Designing a nanobody against a bacterial conserved domain protein

An aspartate on one helix of the target offers its charged carboxylate to the CDR3 loop of a nanobody, with other acidic residues and nonpolar leucines nearby. The target is a conserved domain protein from Gammaproteobacteria, possibly shown here as a single domain. All structures and binding effects described below come from computation, and none has been measured.

Target sequence: MIQLYQPGSATNRPRVDMPTEKLKSLLQELKSELRDAKNADEETRDLMLSLDTQLQAVLNTSSPIDPTIEDTLTELESRFAVDHPIAERCVREILDALNKMGI

Starting nanobody sequence: EVQLVESGGGVVQPGGSLRLSCAASGSISNIDGMAWYRQAPGKQRELVALITSSGFIYSADSVKGRFTISRVNAKDTVYLQMNSLRPEDTALYYCYMLTLARRAFVRYWGQGTLVTVSS

Predicted starting complex, target first:
């Protein structure tokens, strides 16, 4: 019942009200990092590919949410936090958005 | 077990074109990214091009403007259109797909398809 959209409801709660502008800005920054990835190692490129996908899924309300994603992102964050500030920010913001959606 | 199968490699003259295809032998859920890598004799494997699930594309400087990666939505298929081929493009080309499952990356590699550019 909580956070469900209903026609004619006094409350309209679209997912877009979450920190959408911050997530969009991070997505653009991540794409810029991928464009400059010729010197990045394979693991770093893989992390950024996956974060691009997860960030897009959170921004796009038509995507189903994998119930294991929170544990997966937490594991990824622990591996890469020191040398990849864009990746760390992406993971943190995705987790925050998921928490605000009640998942 | 899912396997990636490349096709489309072969021998071509300089200036020619080839189109590489790669398909999974089964279904891979939640593909985060697809790419082509290549390895020439005596050299390290290098990224040629990648495409994300959102449609973002990167191509290596050495192939930019000549090679185009693409994917078919709703299918586990990726292509590499190679135009204006040069002898230095001679290499074994590998298909790559990345998915994120259960706290780890799962990486799928093809066996490779040989491209030879010679006069």
């Amino acid at each position: 019942m909580i956070q469900l959209y209903q026609p004619g409801s006094a409350t309209n709660r679209p997912r877009v009200d979450m920190p959408t502008e911050k997530l969009k800005s991070l997505l653009q920054e991540l794409k810029s990092e991928l464009r400059d990835a010729k010197n990045a190692d394979e693991e770093t490129r893989d992390l950024m590919l996956s974060l691009d996908t997860q960030l897009q899924a959170v921004l796009n309300t038509s995507s189903p949410i994998d119930p294991t994603i929170e544990d997966t992102l937490t594991e990824l964050e622990s591996r890469f936090a020191v040398d990849h500030p864009i990746a760390e920010r992406c993971v943190r913001e995705i987790l925050d958005a998921l928490n605000k959606m009640g998942i | 077990e899912v396997q990636l199968v490349e096709s489309g490699g072969g021998v071509v003259q300089p200036g020619g074109s080839l189109r590489l295809s790669c398909a999974a032998s089964g279904s891979i859920s939640n593909i985060d990214g697809m790419a082509w890598y290549r390895q020439a004799p005596g050299k390290q494997r290098e990224l040629v091009a990648l495409i994300t699930s959102s449609g973002f594309i990167y191509s290596a400087d050495s192939v930019k403007g000549r090679f185009t990666i693409s994917r078919v939505n709703a299918k586990d298929t990726v292509y590499l259109q190679m135009n204006s081929l040069r002898p230095e493009d001679t290499a074994l080309y590998y298909c790559y797909m990345l998915t994120l499952a259960r706290r780890a990356f799962v990486r799928y590699w093809g066996q490779g398809t040989l491209v030879t550019v010679s006069s």

Residues are numbered sequentially along each chain, without an antibody numbering scheme, so the aspartate is target Asp46. Each candidate makes one edit to the parent, the best nanobody so far, and is compared with it.

The first candidate is Thr52Val in CDR2, where the threonine packs against target Leu49 and Asp52 and hydrogen bonds to the aspartate. The edit is predicted to be very damaging, and no reliable complex emerges. Valine keeps the shape of threonine but lacks its hydroxyl, which suggests that the hydrogen bond matters.

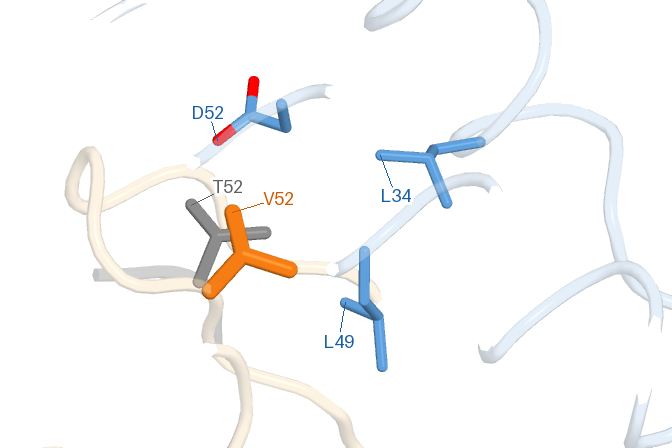
Thr52Val, overlaid on the parent's pose near target Leu34, Leu49 and Asp52, with the old side chain gray, the new one orange and target residues blue. Dashes in these pictures mark polar contacts in a single prediction; the text follows the consensus of the predictions, so the two can differ.

Arg107Pro replaces a CDR3 arginine that forms salt bridges with target Glu43 and Asp46. The calculation strongly disfavors it and cannot place the nanobody with confidence. Proline removes the positive charge and restricts the backbone, and either effect could be responsible.

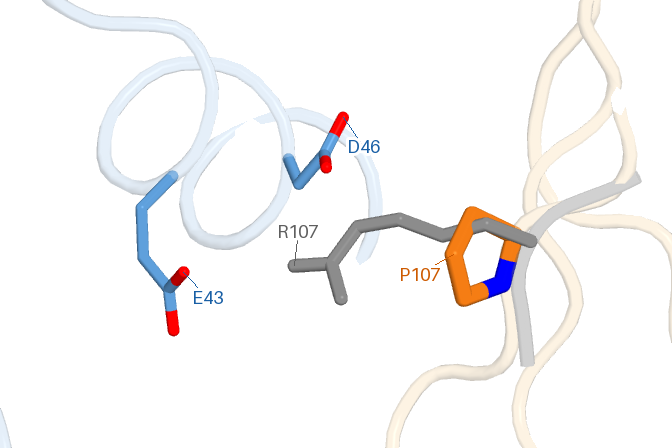
Arg107Pro, overlaid on the parent's pose beside target Glu43 and Asp46.

Also in CDR3, Leu100 rests against target Thr72 and Leu76. Leu100Ile is expected to reduce affinity sharply, leaving the binding mode uncertain. Isoleucine is just as nonpolar but branches closer to the backbone, which may suit this loop poorly.

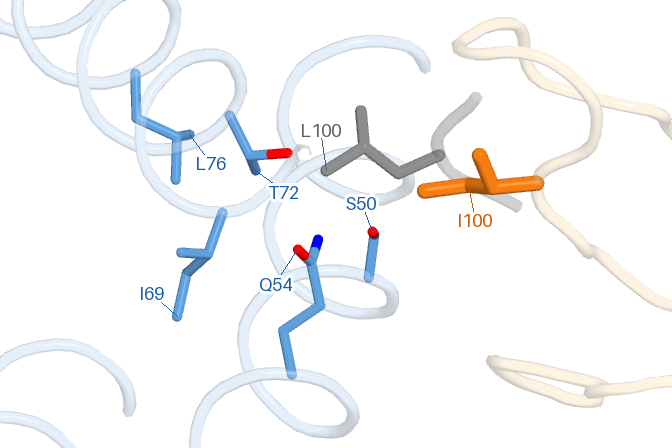
Leu100Ile with target Ser50, Gln54, Ile69, Thr72 and Leu76.

Phe105Tyr adds a hydroxyl to a CDR3 ring that lies against target Asp46, Leu47, Ser50 and Leu76. This is predicted to be very harmful, and no dependable pose results. Perhaps the ring tip has no room for a polar group, although the contacts do not establish this.

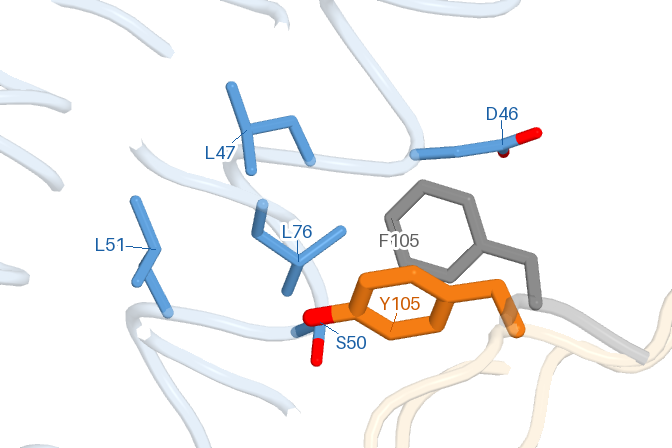
Phe105Tyr, overlaid on the parent's pose among target Asp46, Leu47, Ser50, Leu51 and Leu76.

At the base of CDR3, Tyr96 both touches and hydrogen bonds to target Asp46. With Tyr96Asp, the modelled interaction gets much weaker and the docking becomes unreliable. A likely cause is that a hydrogen bond donor gives way to a negative charge near another carboxylate.

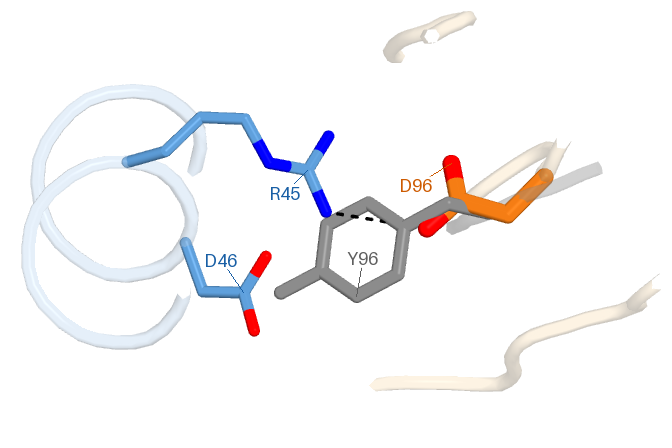
Tyr96Asp with target Arg45 and Asp46.

Arg103Thr shortens a CDR3 residue that pairs with target Asp71 and leans on Glu75. The edit is predicted to be tolerated, with no clear gain, so the parent stays. Threonine still touches Glu75, and a backbone hydrogen bond forms with target Arg79. The lost salt bridge appears to be replaceable.

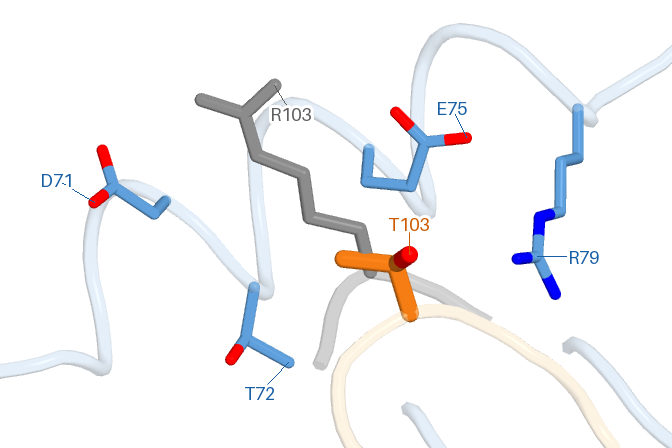
Arg103Thr with target Asp71, Thr72, Glu75 and Arg79.

Thr52Ser trims a methyl group from the CDR2 residue that contacts target Leu49 and Asp52. It is predicted to be advantageous, and this candidate becomes the parent. Serine retains the hydrogen bond to Asp52 while giving up the packing, and a few contacts elsewhere also lapse. Together with the valine result, this suggests that the hydroxyl is the useful part of the side chain.

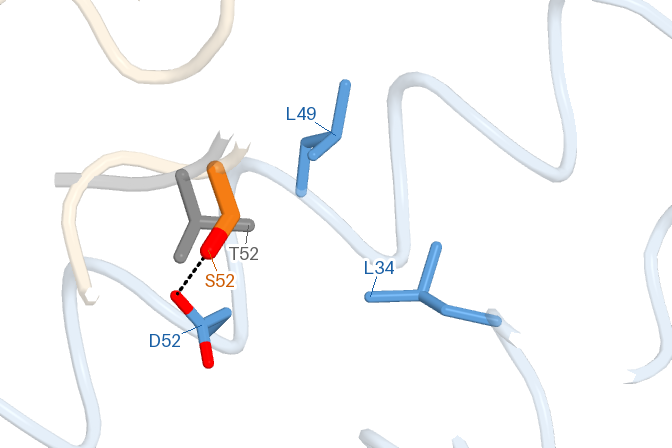
Thr52Ser with target Leu34, Leu49 and Asp52.

Nearby in CDR2, Ser54 also hydrogen bonds to target Asp52, and it touches Gln56. Ser54Ile is strongly disfavored by the calculation, which finds no convincing arrangement of the two proteins. A branched hydrocarbon is probably a poor match for such polar neighbors.

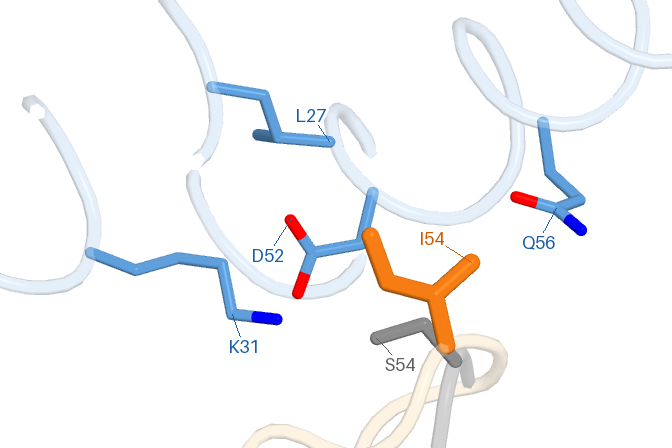
Ser54Ile with target Leu27, Lys31, Asp52 and Gln56.

Arg107Tyr puts an aromatic ring in place of the arginine that bridges target Glu43 and Asp46. Predicted affinity falls steeply, and the complex is no longer well defined. Tyrosine does not restrict the backbone as proline does, so the loss of positive charge is the simplest explanation for both results.

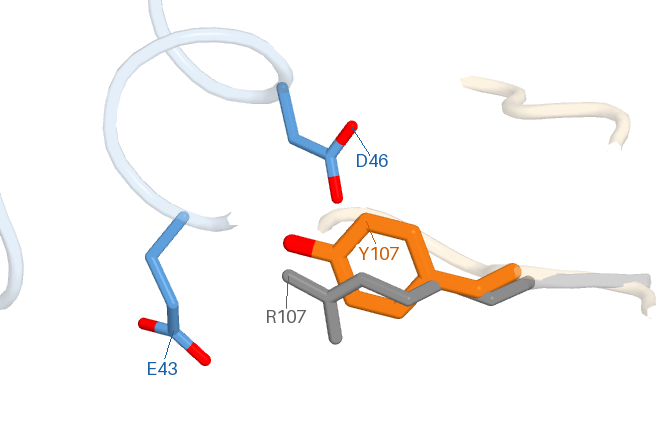
Arg107Tyr, overlaid on the parent's pose beside target Glu43 and Asp46.

Phe56Tyr alters a CDR2 ring that packs against target Lys31, Leu34 and Arg35. The modelled interaction gets weaker. Tyrosine keeps only the Lys31 contact, and more distant contacts disappear too, including the salt bridge from nanobody Asp61 to target Lys38. The hydroxyl may push the ring off its nonpolar seat and shift the nanobody.

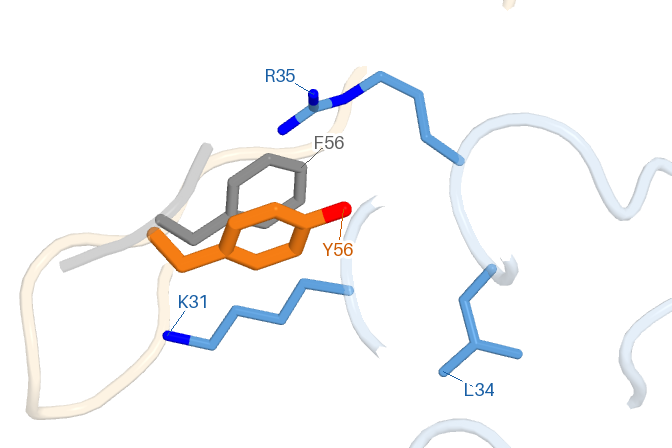
Phe56Tyr with target Lys31, Leu34 and Arg35.

Tyr96Leu exchanges the hydrogen bond donor to target Asp46 for a nonpolar side chain. The edit is predicted to be severely damaging, with no trustworthy pose. Leucine brings no repelling charge, so the two edits at this position point to a need for the tyrosine's hydroxyl, its ring, or both.

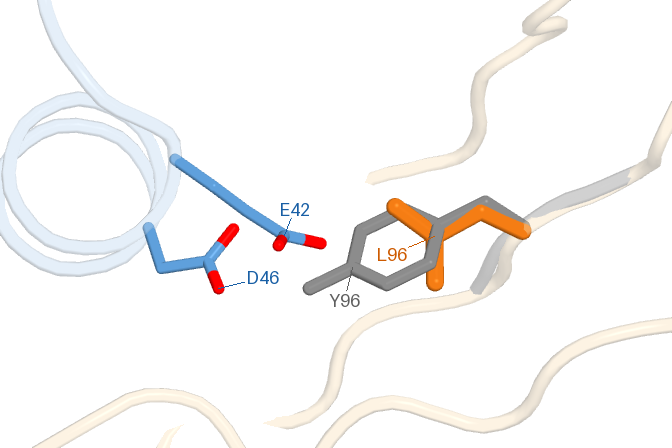
Tyr96Leu, overlaid on the parent's pose near target Glu42 and Asp46.

Leu100Lys introduces a positive charge where leucine packs on target Thr72 and Leu76. It is expected to enhance affinity greatly and is carried forward. The lysine reaches a target loop, forming a salt bridge with Asp66 and both touching and hydrogen bonding to Thr68. Elsewhere, nanobody Ser54 gains a hydrogen bond to target Lys31, while nanobody Phe56 slips off target Leu34. A long, flexible, charged side chain apparently finds partners that neither leucine nor isoleucine can use.

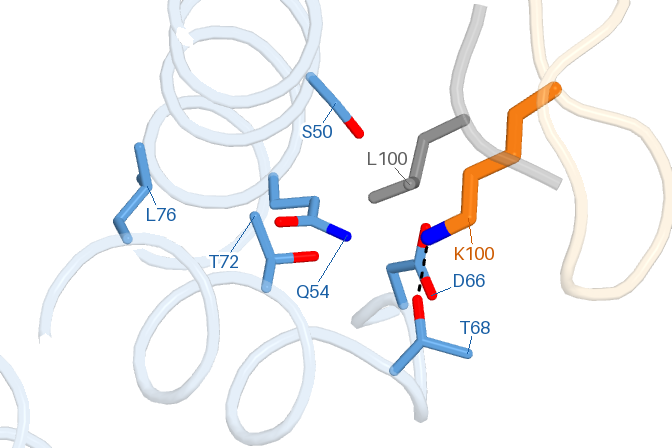
Leu100Lys with target Asp66, Thr68, Thr72 and Leu76 among the surrounding residues.

In CDR2, Tyr58 lies against target Arg35. The candidate Tyr58Leu is predicted to be helpful and takes over as the parent. Leucine touches target Leu34, Arg35 and Arg45, and nanobody Phe56 regains its contact with Leu34. The smaller side chain seems to fit better between the target's leucine and the hydrocarbon stems of its arginines.

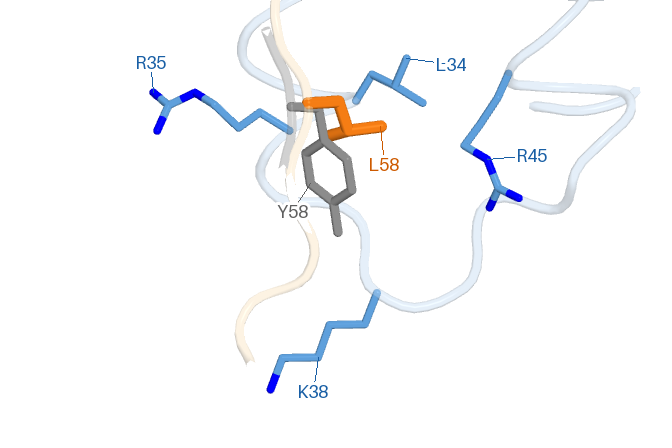
Tyr58Leu with target Leu34, Arg35, Lys38 and Arg45.

Asp32Gln lengthens and neutralizes a CDR1 residue that touches target Ser50 and Thr53 and hydrogen bonds to the latter. The calculation disfavors it. Glutamine hydrogen bonds to Ser50, and a backbone bond links it to Thr53, but nanobody Ser53 and Ser54 lose their bonds to target Thr53 and Lys31, respectively. The longer side chain may gain locally at the expense of CDR2.

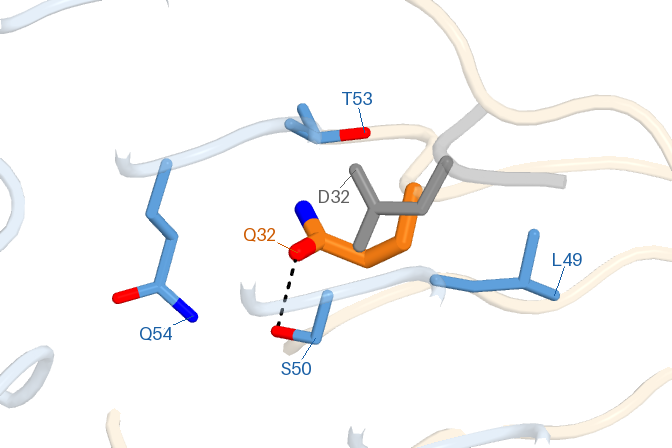
Asp32Gln with target Leu49, Ser50, Thr53 and Gln54.

Ile51Val shortens a CDR2 residue that only grazes target Leu49. It is predicted to be harmless but no improvement, and the parent is kept. Valine is equally remote from the target, which probably explains the lack of effect.

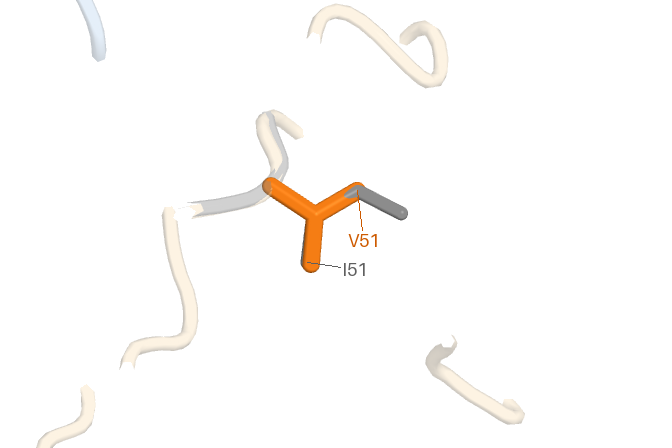
Ile51Val, with no target residue close enough to be drawn.

Phe105Trp enlarges the ring that now contacts target Asp46, Leu47 and Ser50. Expected affinity is essentially unchanged, and the edit is not adopted. Tryptophan keeps these contacts, reaches Glu43 and hydrogen bonds to Ser50, so extra contacts need not bring a predicted gain. Bulk alone seems an unlikely explanation for the tyrosine result, though that came from an earlier parent.

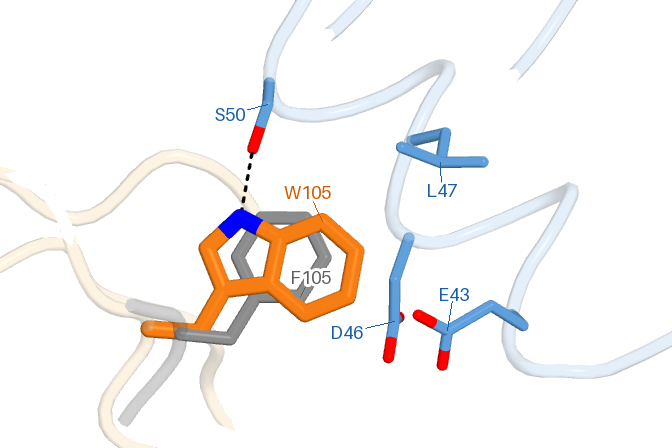
Phe105Trp with target Glu43, Asp46, Leu47 and Ser50.

Ser52Thr restores the original methyl group to the serine that touches and hydrogen bonds to target Asp52. The reversal is expected to reduce affinity, so serine remains. Threonine keeps the bond and again meets target Leu49, but nanobody Phe56 loses target Leu34 and nanobody Leu58 loses target Arg45. The methyl may keep the rest of CDR2 from settling against the target.

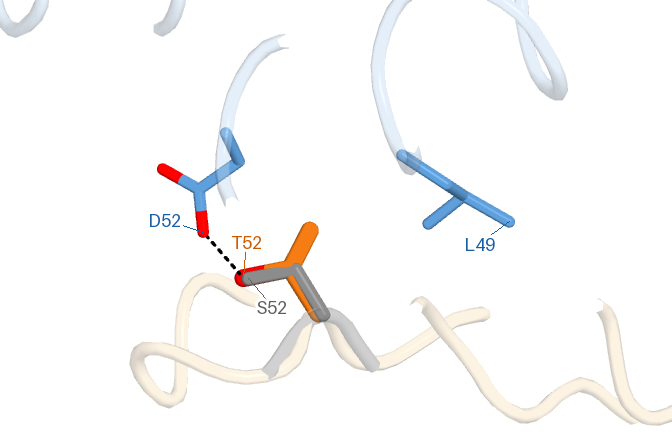
Ser52Thr with target Leu49 and Asp52.

Phe105Val removes the ring from its place against target Asp46, Leu47 and Ser50. The edit is predicted to be tolerated, without displacing the parent. Valine makes no persistent target contact, and the salt bridge from nanobody Arg103 to target Asp71 also disappears. In this parent the ring seems dispensable, which leaves the large predicted penalty for tyrosine unexplained.

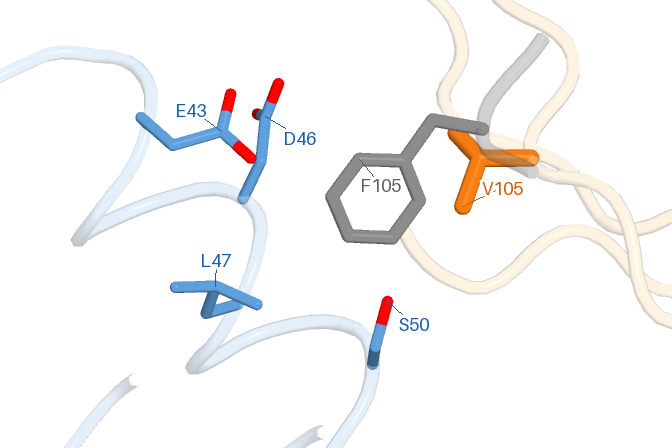
Phe105Val with target Glu43, Asp46, Leu47 and Ser50.

Ser54Glu replaces a serine that hydrogen bonds to target Lys31 and Asp52 and touches Gln56. The modelled interaction stays about as strong, and the parent stands. Glutamate loses both bonds but packs against Asp52 and Gln56. Given the isoleucine result, polarity or flexibility may matter more here than those particular bonds.

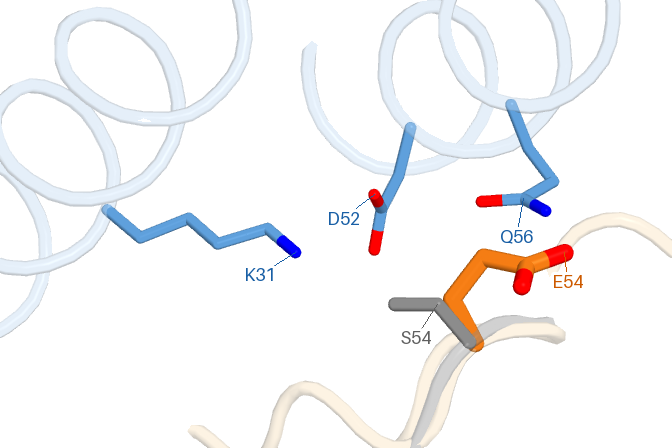
Ser54Glu with target Lys31, Asp52 and Gln56.

The best design overall carries Thr52Ser, Tyr58Leu and Leu100Lys. Its interface is predicted with confidence, and the calculation strongly favors it over the starting nanobody.

Final nanobody sequence: EVQLVESGGGVVQPGGSLRLSCAASGSISNIDGMAWYRQAPGKQRELVALISSSGFILSADSVKGRFTISRVNAKDTVYLQMNSLRPEDTALYYCYMLTKARRAFVRYWGQGTLVTVSS

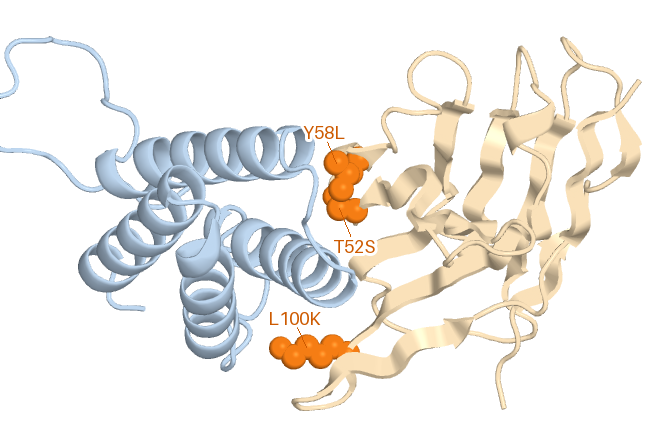
The final complex, with the target pale blue, the nanobody pale orange and the side chains that differ from the start shown as orange spheres.

Against this target, the predictions favor a binder that meets acidic residues with positive charges and hydrogen bond donors. In CDR3, that means Arg107 for target Glu43 and Asp46, Tyr96 for Asp46, and Lys100 for the loop residues Asp66 and Thr68. In CDR2, they favor a small hydroxyl side chain at position 52 for target Asp52, a polar residue at 54, and the nonpolar pair Phe56 and Leu58 over the patch around target Leu34. In CDR1, the short Asp32 is preferred to glutamine beside target Ser50 and Thr53.

Nanobody positions 51, 103 and 105 allow some variation, though tyrosine at 105 is disfavored. The predictions also argue against removing the charge at 107, replacing Tyr96 with aspartate or leucine, adding a hydroxyl to Phe56, and placing valine or isoleucine where position 52, 54 or 100 can reach polar partners.